How does a small protein grip a surface that is part oil and part water? Our target, a thioredoxin domain-containing protein from Hymenobacter, offers hydrophobic side chains on neighboring helices and strands, bordered by charges, amides and exposed backbone. A binder has to cover the former without stranding the latter.

Here is the target: MRILDTHDEVLRRLTHERQKVFAKFTSDNCPTCEQLTKPFIRLSDDPAFENILFVRLNSEENPVAKQMMQEKVAPFFVSYCQGQLLECDTLFTEEEVKNMILRLRHYMPKAS

And here is our starting binder, a nanobody: EVQLVESGGGLVQAGGSLRLSCVASGITVEHSLMAWYRQPPGNERDWVATIIGKRIGYADSVKGRFTVSRDNAKNTLYLQMNSLEPEDTATYYCWDFFNDIWGQGTLVTVSS

This is the structural model for those sequences.
Amino acid sequence: MRILDTHDEVLRRLTHERQKVFAKFTSDNCPTCEQLTKPFIRLSDDPAFENILFVRLNSEENPVAKQMMQEKVAPFFVSYCQGQLLECDTLFTEEEVKNMILRLRHYMPKAS
Amino acid sequence: EVQLVESGGGLVQAGGSLRLSCVASGITVEHSLMAWYRQPPGNERDWVATIIGKRIGYADSVKGRFTVSRDNAKNTLYLQMNSLEPEDTATYYCWDFFNDIWGQGTLVTVSS
């Protein structure tokens, strides 16, 4: 499985260990979170995105994820490169999710 | 090295206002997940607010009274506290999630 279901502390470590991280924050009883479950899995398995680590956190179990997911009707997404936030937003459609992943894939990291 | 320095705490009468500052170095506040927490005397640390990108989340107890903002040019995070109540008395800390770095805190005392 290409998606890591994880916790706030592990997400913290992964943003330092991996160059590109794309995170989905969900909650229970979230209709759009449910609607985007299969699309998120399909996108995570796409060879075009193999250099991106896909993670998923449930806000009911993760305090920091809960702080970021204010409303429970749609998932919150975050993209990271080299430990820095690139963008984040509540997204409602597969097209919005794919576009955010594409922007992460095309982002040119700075050489250290 | 990452360093966070809070300031602006003090003694204020109930109903009053204070503005706290958190000056950061070693990180860019615009590209970070940052939060304000507070620790009332003799109690555990409580979440106050979180900011990531354009997303700001507030604890229910402060919503409508507290406002988080950033000044990217000064690399500084602010907490504007209005309509202060005695139960807001606490040491206030800023926190950088991804590096797990806390400031030293600034004491706010609200008297009746």

Every structure is a model, and every verdict on binding is a prediction drawn from the modeled interface, with nothing measured. Numbering runs sequentially along each chain, without an antibody scheme.

At the outset, the nanobody's CDR1 meets the target strand carrying L85, CDR2 lies against the target's M68 and F76, and CDR3 reaches the helix carrying R12. Framework residues hydrogen-bond to the target's Q67. Each round alters the best design so far, which we call the reference. Substitutions are always in the binder.

We begin in CDR2 with G57T, and computed binding goes up. Glycine only grazes the target's Q67 and Q70. Threonine packs against both and hydrogen-bonds to the Q67 backbone, so a small polar side chain seems to suit this junction of helix and loop. T57 joins the reference.

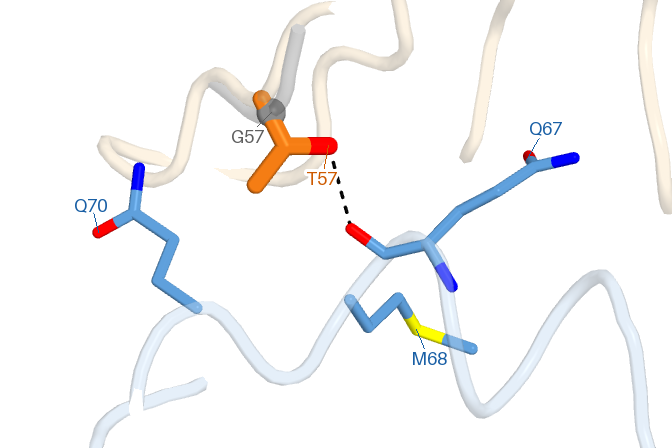
G57T beside target Q67, M68 and Q70, with the old side chain gray, the new one orange and the target's residues blue. The close-ups each come from a single predicted structure, whose polar contacts are dashed; some don't hold up in repeat predictions, and the text doesn't count them.

Next, S32T in CDR1 is favored by the calculation. Both residues merely brush the target's L85. Meanwhile, binder H31 loses a hydrogen bond to the L85 backbone, and binder I52 leaves target V78. These contacts do not explain the gain, though a branched side chain might steady the loop. We keep T32.

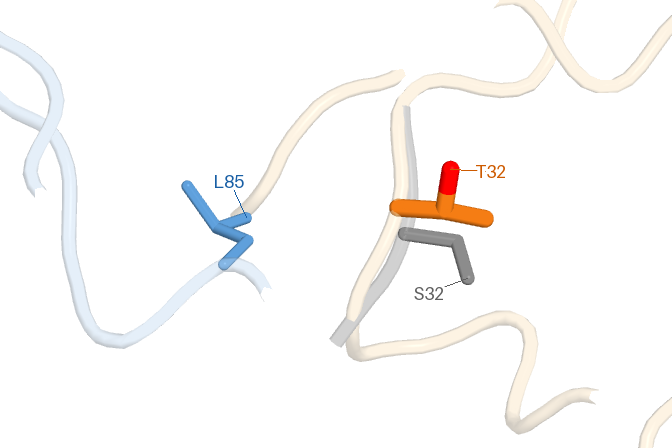
S32T beside target L85.

Pairing L33W in CDR1 with T50S in CDR2 comes out far behind in the prediction. Leucine at 33 rests on the target's M68, while tryptophan extends to F25 and M69 as well. Serine at 50 trades threonine's hydrogen bond to target Q67 for packing on M68. Nearby, binder W47 loses its bond to Q67, and binder I52 and R55 lose contacts with M68. With both substitutions present, we cannot blame either alone.

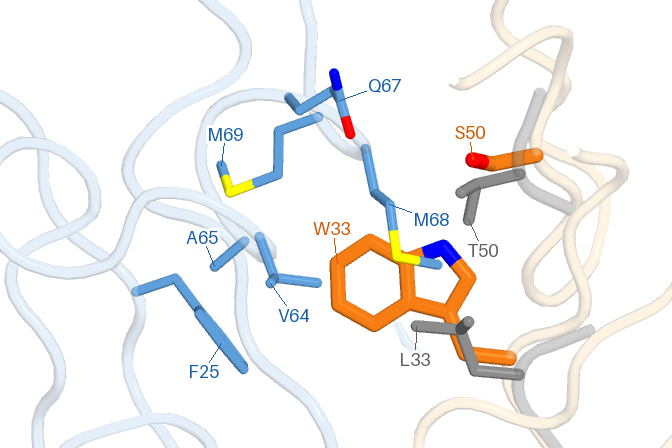
L33W and T50S with target F25, V64, A65, Q67, M68 and M69.

With N99R in CDR3, predicted affinity is essentially unchanged. Asparagine skims the target's H16, whereas the longer arginine reaches the backbone of G83. That hydrogen bond may only repay the cost of ordering a flexible side chain. The reference stays.

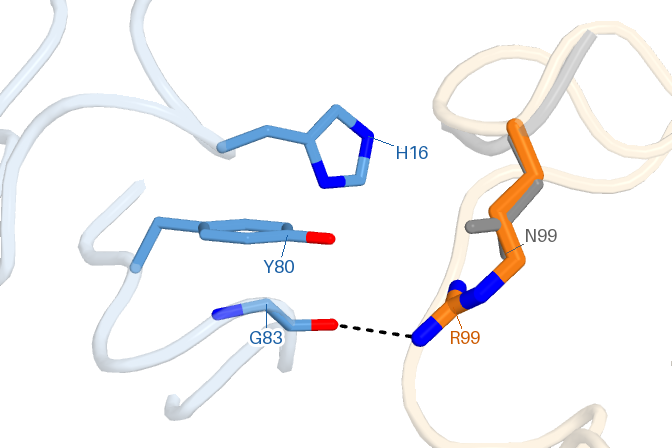
N99R near target H16, Y80 and G83.

Also in CDR3, F97A is computed to be strongly unfavorable. Phenylalanine packs on the target's D8, R12 and V64, bridging separate helices, and its backbone hydrogen-bonds to R12. The alanine variant yields no reliable bound structure. Presumably a methyl group leaves too much of that space empty.

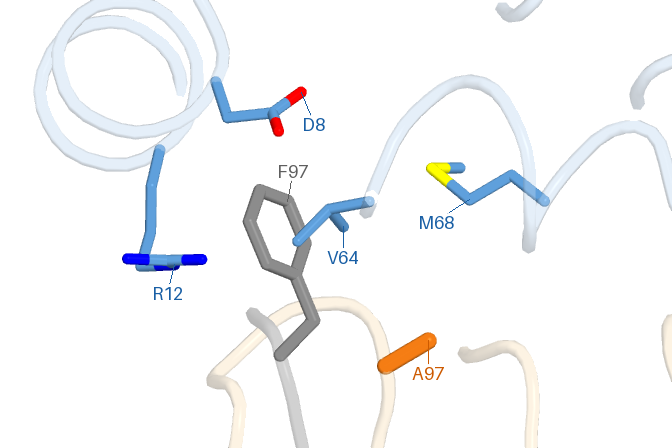
F97A with target D8, R12, V64 and M68.

Back in CDR1, T32F lowers predicted affinity. Where threonine lightly touches the target's L85, the ring settles on Q84. Binder I52 regains target V78, but binder F98 loses target Y80. Extra bulk here may disturb the packing of CDR3, so threonine remains.

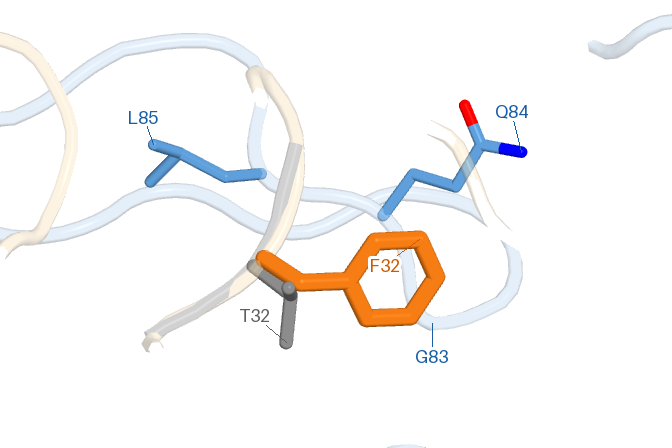
T32F beside target G83, Q84 and L85.

The following round combines V29I in CDR1 with I56T in CDR2, and computed binding holds about level. Neither position makes lasting contact with the target, before or after, which fits the lack of effect. Neither substitution is carried forward.

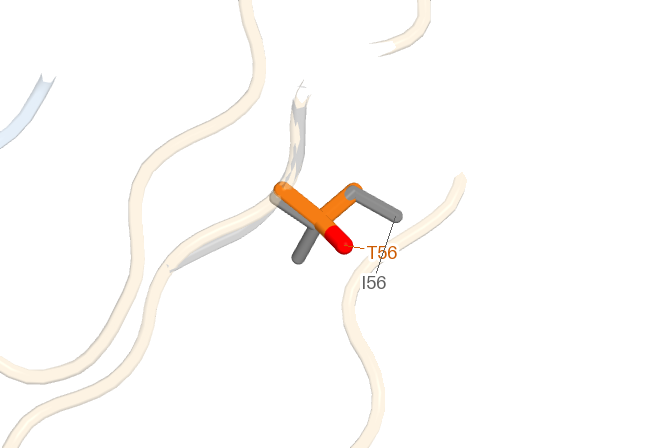
I56T, with no target residue close enough to be drawn.

T57I in CDR2 is disfavored by the calculation. Isoleucine packs on the target's M68 and Q70, but has no hydroxyl to bond with the Q67 backbone. Binder R55 also loses its bond to the M68 backbone, while gaining a salt bridge to target D89. Since threonine beats both glycine and isoleucine, its polar contact probably matters.

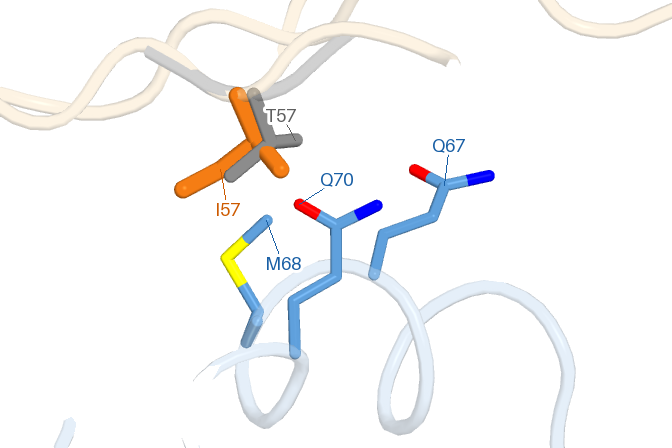
T57I beside target Q67, M68 and Q70.

For F97Y in CDR3, computed binding goes down. Tyrosine preserves phenylalanine's contacts with the target's D8, R12 and V64, and even adds a hydrogen bond to the D8 backbone. The contacts alone do not account for the loss. Perhaps taking the hydroxyl out of water costs more than its bond returns.

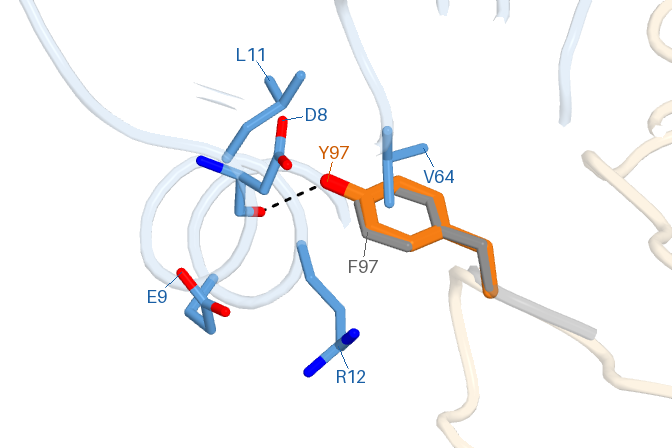
F97Y with target D8, E9, L11, R12 and V64.

N99S, in the same loop, comes out behind in the prediction. Serine, like asparagine, hardly meets the target's H16, and elsewhere binder H31 and I52 recover their earlier contacts with target L85 and V78. Nothing there explains the decline, so the reason may lie in the loop's own shape.

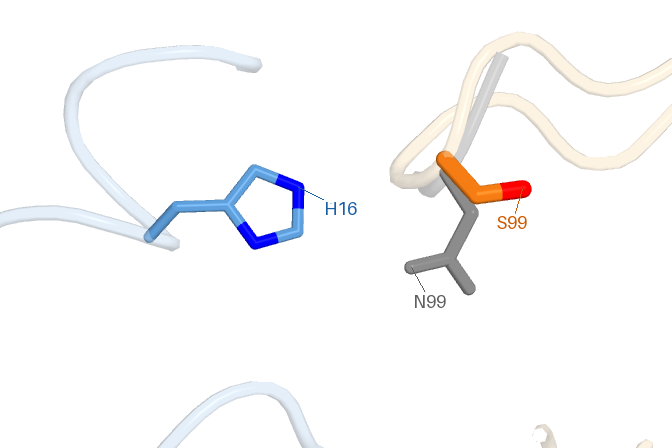
N99S near target H16.

Now take R55E in CDR2, where predicted affinity is much lower. Arginine lies on the target's F76 and hydrogen-bonds to T90 and the M68 backbone. With glutamate, the model finds no convincing placement. A shorter, negative side chain cannot donate those bonds, and may be repelled by the target's nearby D89.

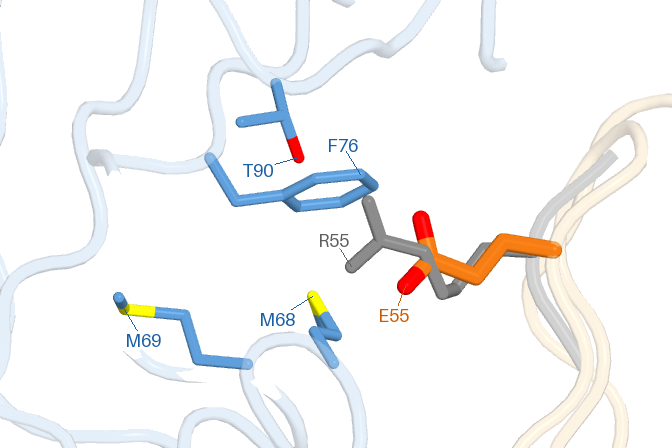
R55E laid onto the earlier design's pose, with target M68, M69, F76 and T90.

W95I in CDR3 is heavily disfavored by the calculation. Tryptophan packs against the target's V64, and the isoleucine variant gives no dependable complex. Hydrophobicity alone appears insufficient. The broad ring may provide reach, or support the surrounding loop.

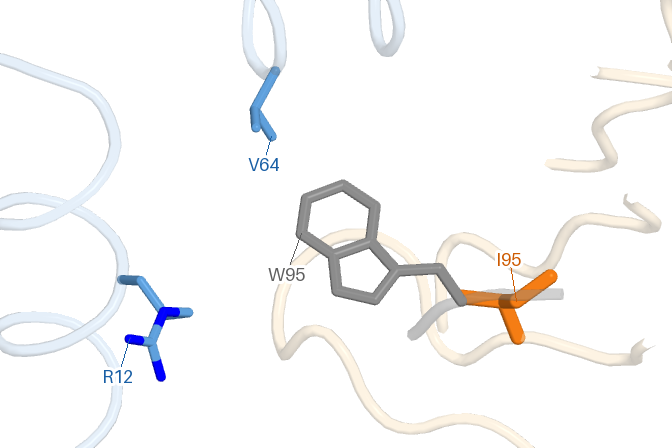
W95I near target R12 and V64.

Further along CDR3, F98L leaves computed binding about where it was. Leucine retains the packing on the target's T15 and Y80 and the backbone hydrogen bond to H16, and it adds contact with Q84. This spot seems to accept a sizable hydrophobic group with or without a ring. The reference keeps phenylalanine.

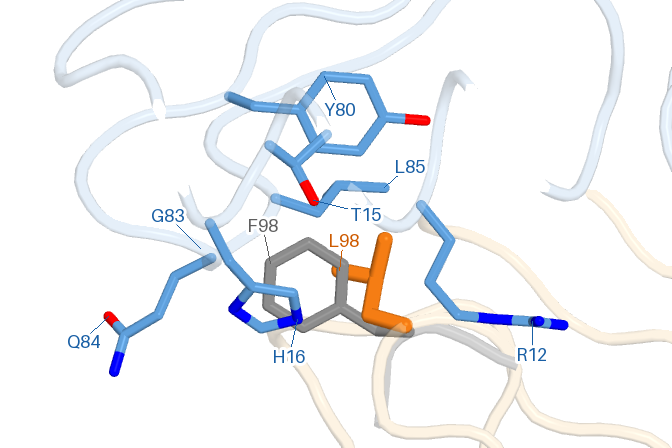
F98L with target T15, H16, Y80 and Q84 among the surrounding residues.

Next door, N99P sends computed binding sharply down. Asparagine has only a glancing contact with the target's H16, yet with proline the binding mode becomes uncertain. Proline restricts the backbone and removes its amide hydrogen, which could distort the stretch that positions binder F97 and F98.

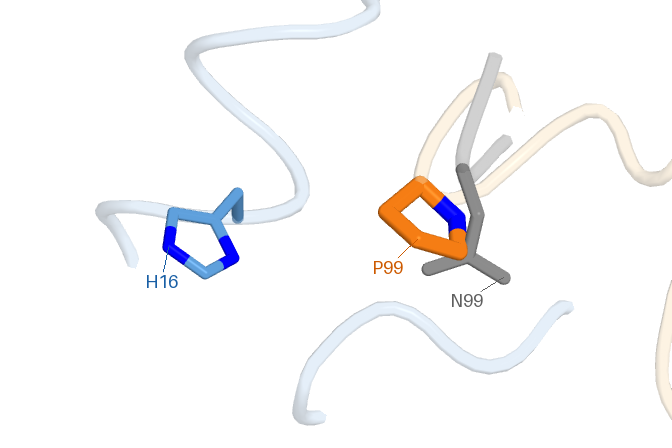
N99P near target H16.

Together, T32Y in CDR1 and R55F in CDR2 are computed to be very unfavorable. Tyrosine exchanges threonine's faint contact with target L85 for packing on Q84. Phenylalanine at 55 packs on the target's K72, F76, C88 and D89, but gives up arginine's hydrogen bonds. Earlier rounds cast suspicion on both changes, and this one cannot divide the blame.

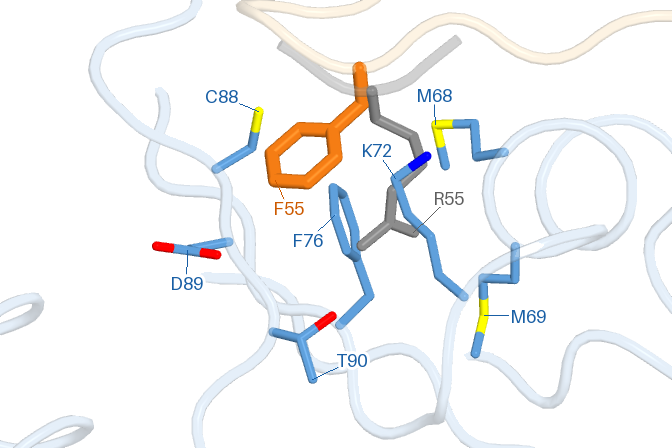
R55F with target M68, K72, F76, C88, D89 and T90.

Then we combine L33W in CDR1 with N99R in CDR3, and the pair comes out ahead in the prediction. Tryptophan expands leucine's contact with target M68 to include F25, V64 and A65, and arginine again bonds to the G83 backbone. Binder W47 and T50 lose their hydrogen bonds to target Q67, but gain packing on Q70 and M68 respectively. Both substitutions enter the reference.

Because N99R alone made little difference, the gain likely comes from tryptophan filling the hydrophobic patch, at least alongside R99. That suggests the earlier setback with L33W involved T50S, although T50S is never tested by itself.

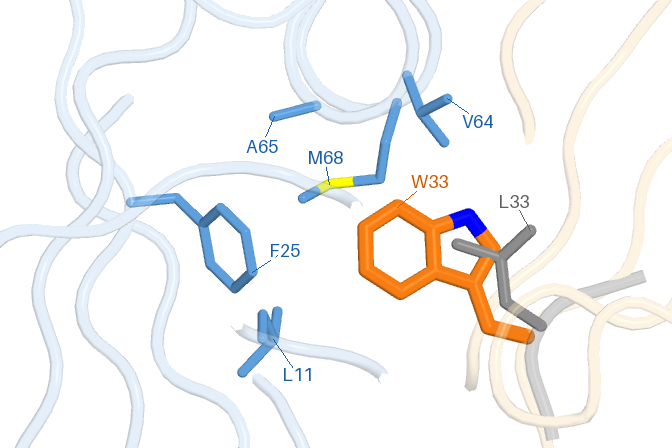
L33W with target L11, F25, V64, A65 and M68.

On this reference, F97L in CDR3 makes predicted affinity far lower. Phenylalanine here contacts the target's L11 along with D8, R12 and V64, while the leucine variant has no trustworthy bound model. Taken with alanine and tyrosine, this suggests a space shaped for a flat, nonpolar ring.

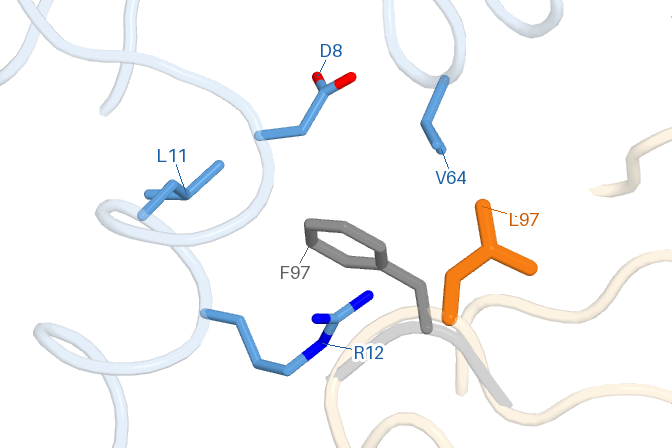
F97L laid onto the earlier design's pose, with target D8, L11, R12 and V64.

The best design overall carries S32T, L33W, G57T and N99R. Its modeled interface is confident, and its predicted binding is far better than the start's.

Here is its sequence: EVQLVESGGGLVQAGGSLRLSCVASGITVEHTWMAWYRQPPGNERDWVATIIGKRITYADSVKGRFTVSRDNAKNTLYLQMNSLEPEDTATYYCWDFFRDIWGQGTLVTVSS

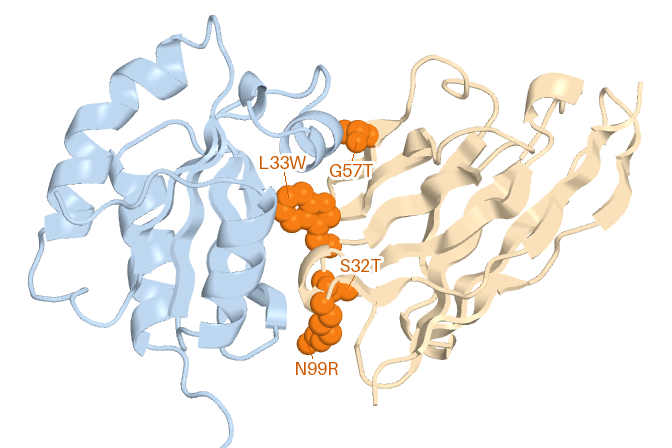
The final complex, with the target pale blue, the binder pale orange and side chains that differ from the start as orange spheres.

So what does this target want? The predictions favor an aromatic center: binder F97 between the target's R12 and V64, W95 against V64, and W33, with T50 retained, over F25 and M68. Around it, they favor polar side chains that reach the target's backbone, namely threonine at binder position 57 and arginine at 55, which also bonds to target T90. Position 32 does best with threonine. Position 98 accepts phenylalanine or leucine, and 99 accepts asparagine or arginine. Binder H31 on the target's L85 backbone, I52 on the hydrophobic strands and the salt bridge from D100 to target R12 persist, but go untested.

The predictions argue against shrinking the aromatics at 95 and 97, adding a hydroxyl at 97, placing an acid at 55 or isoleucine at 57, putting a ring at 32, or using serine or proline at 99. Above all, they favor a side chain whose shape and polarity fit its spot, since an added contact or hydrogen bond does not by itself raise predicted affinity.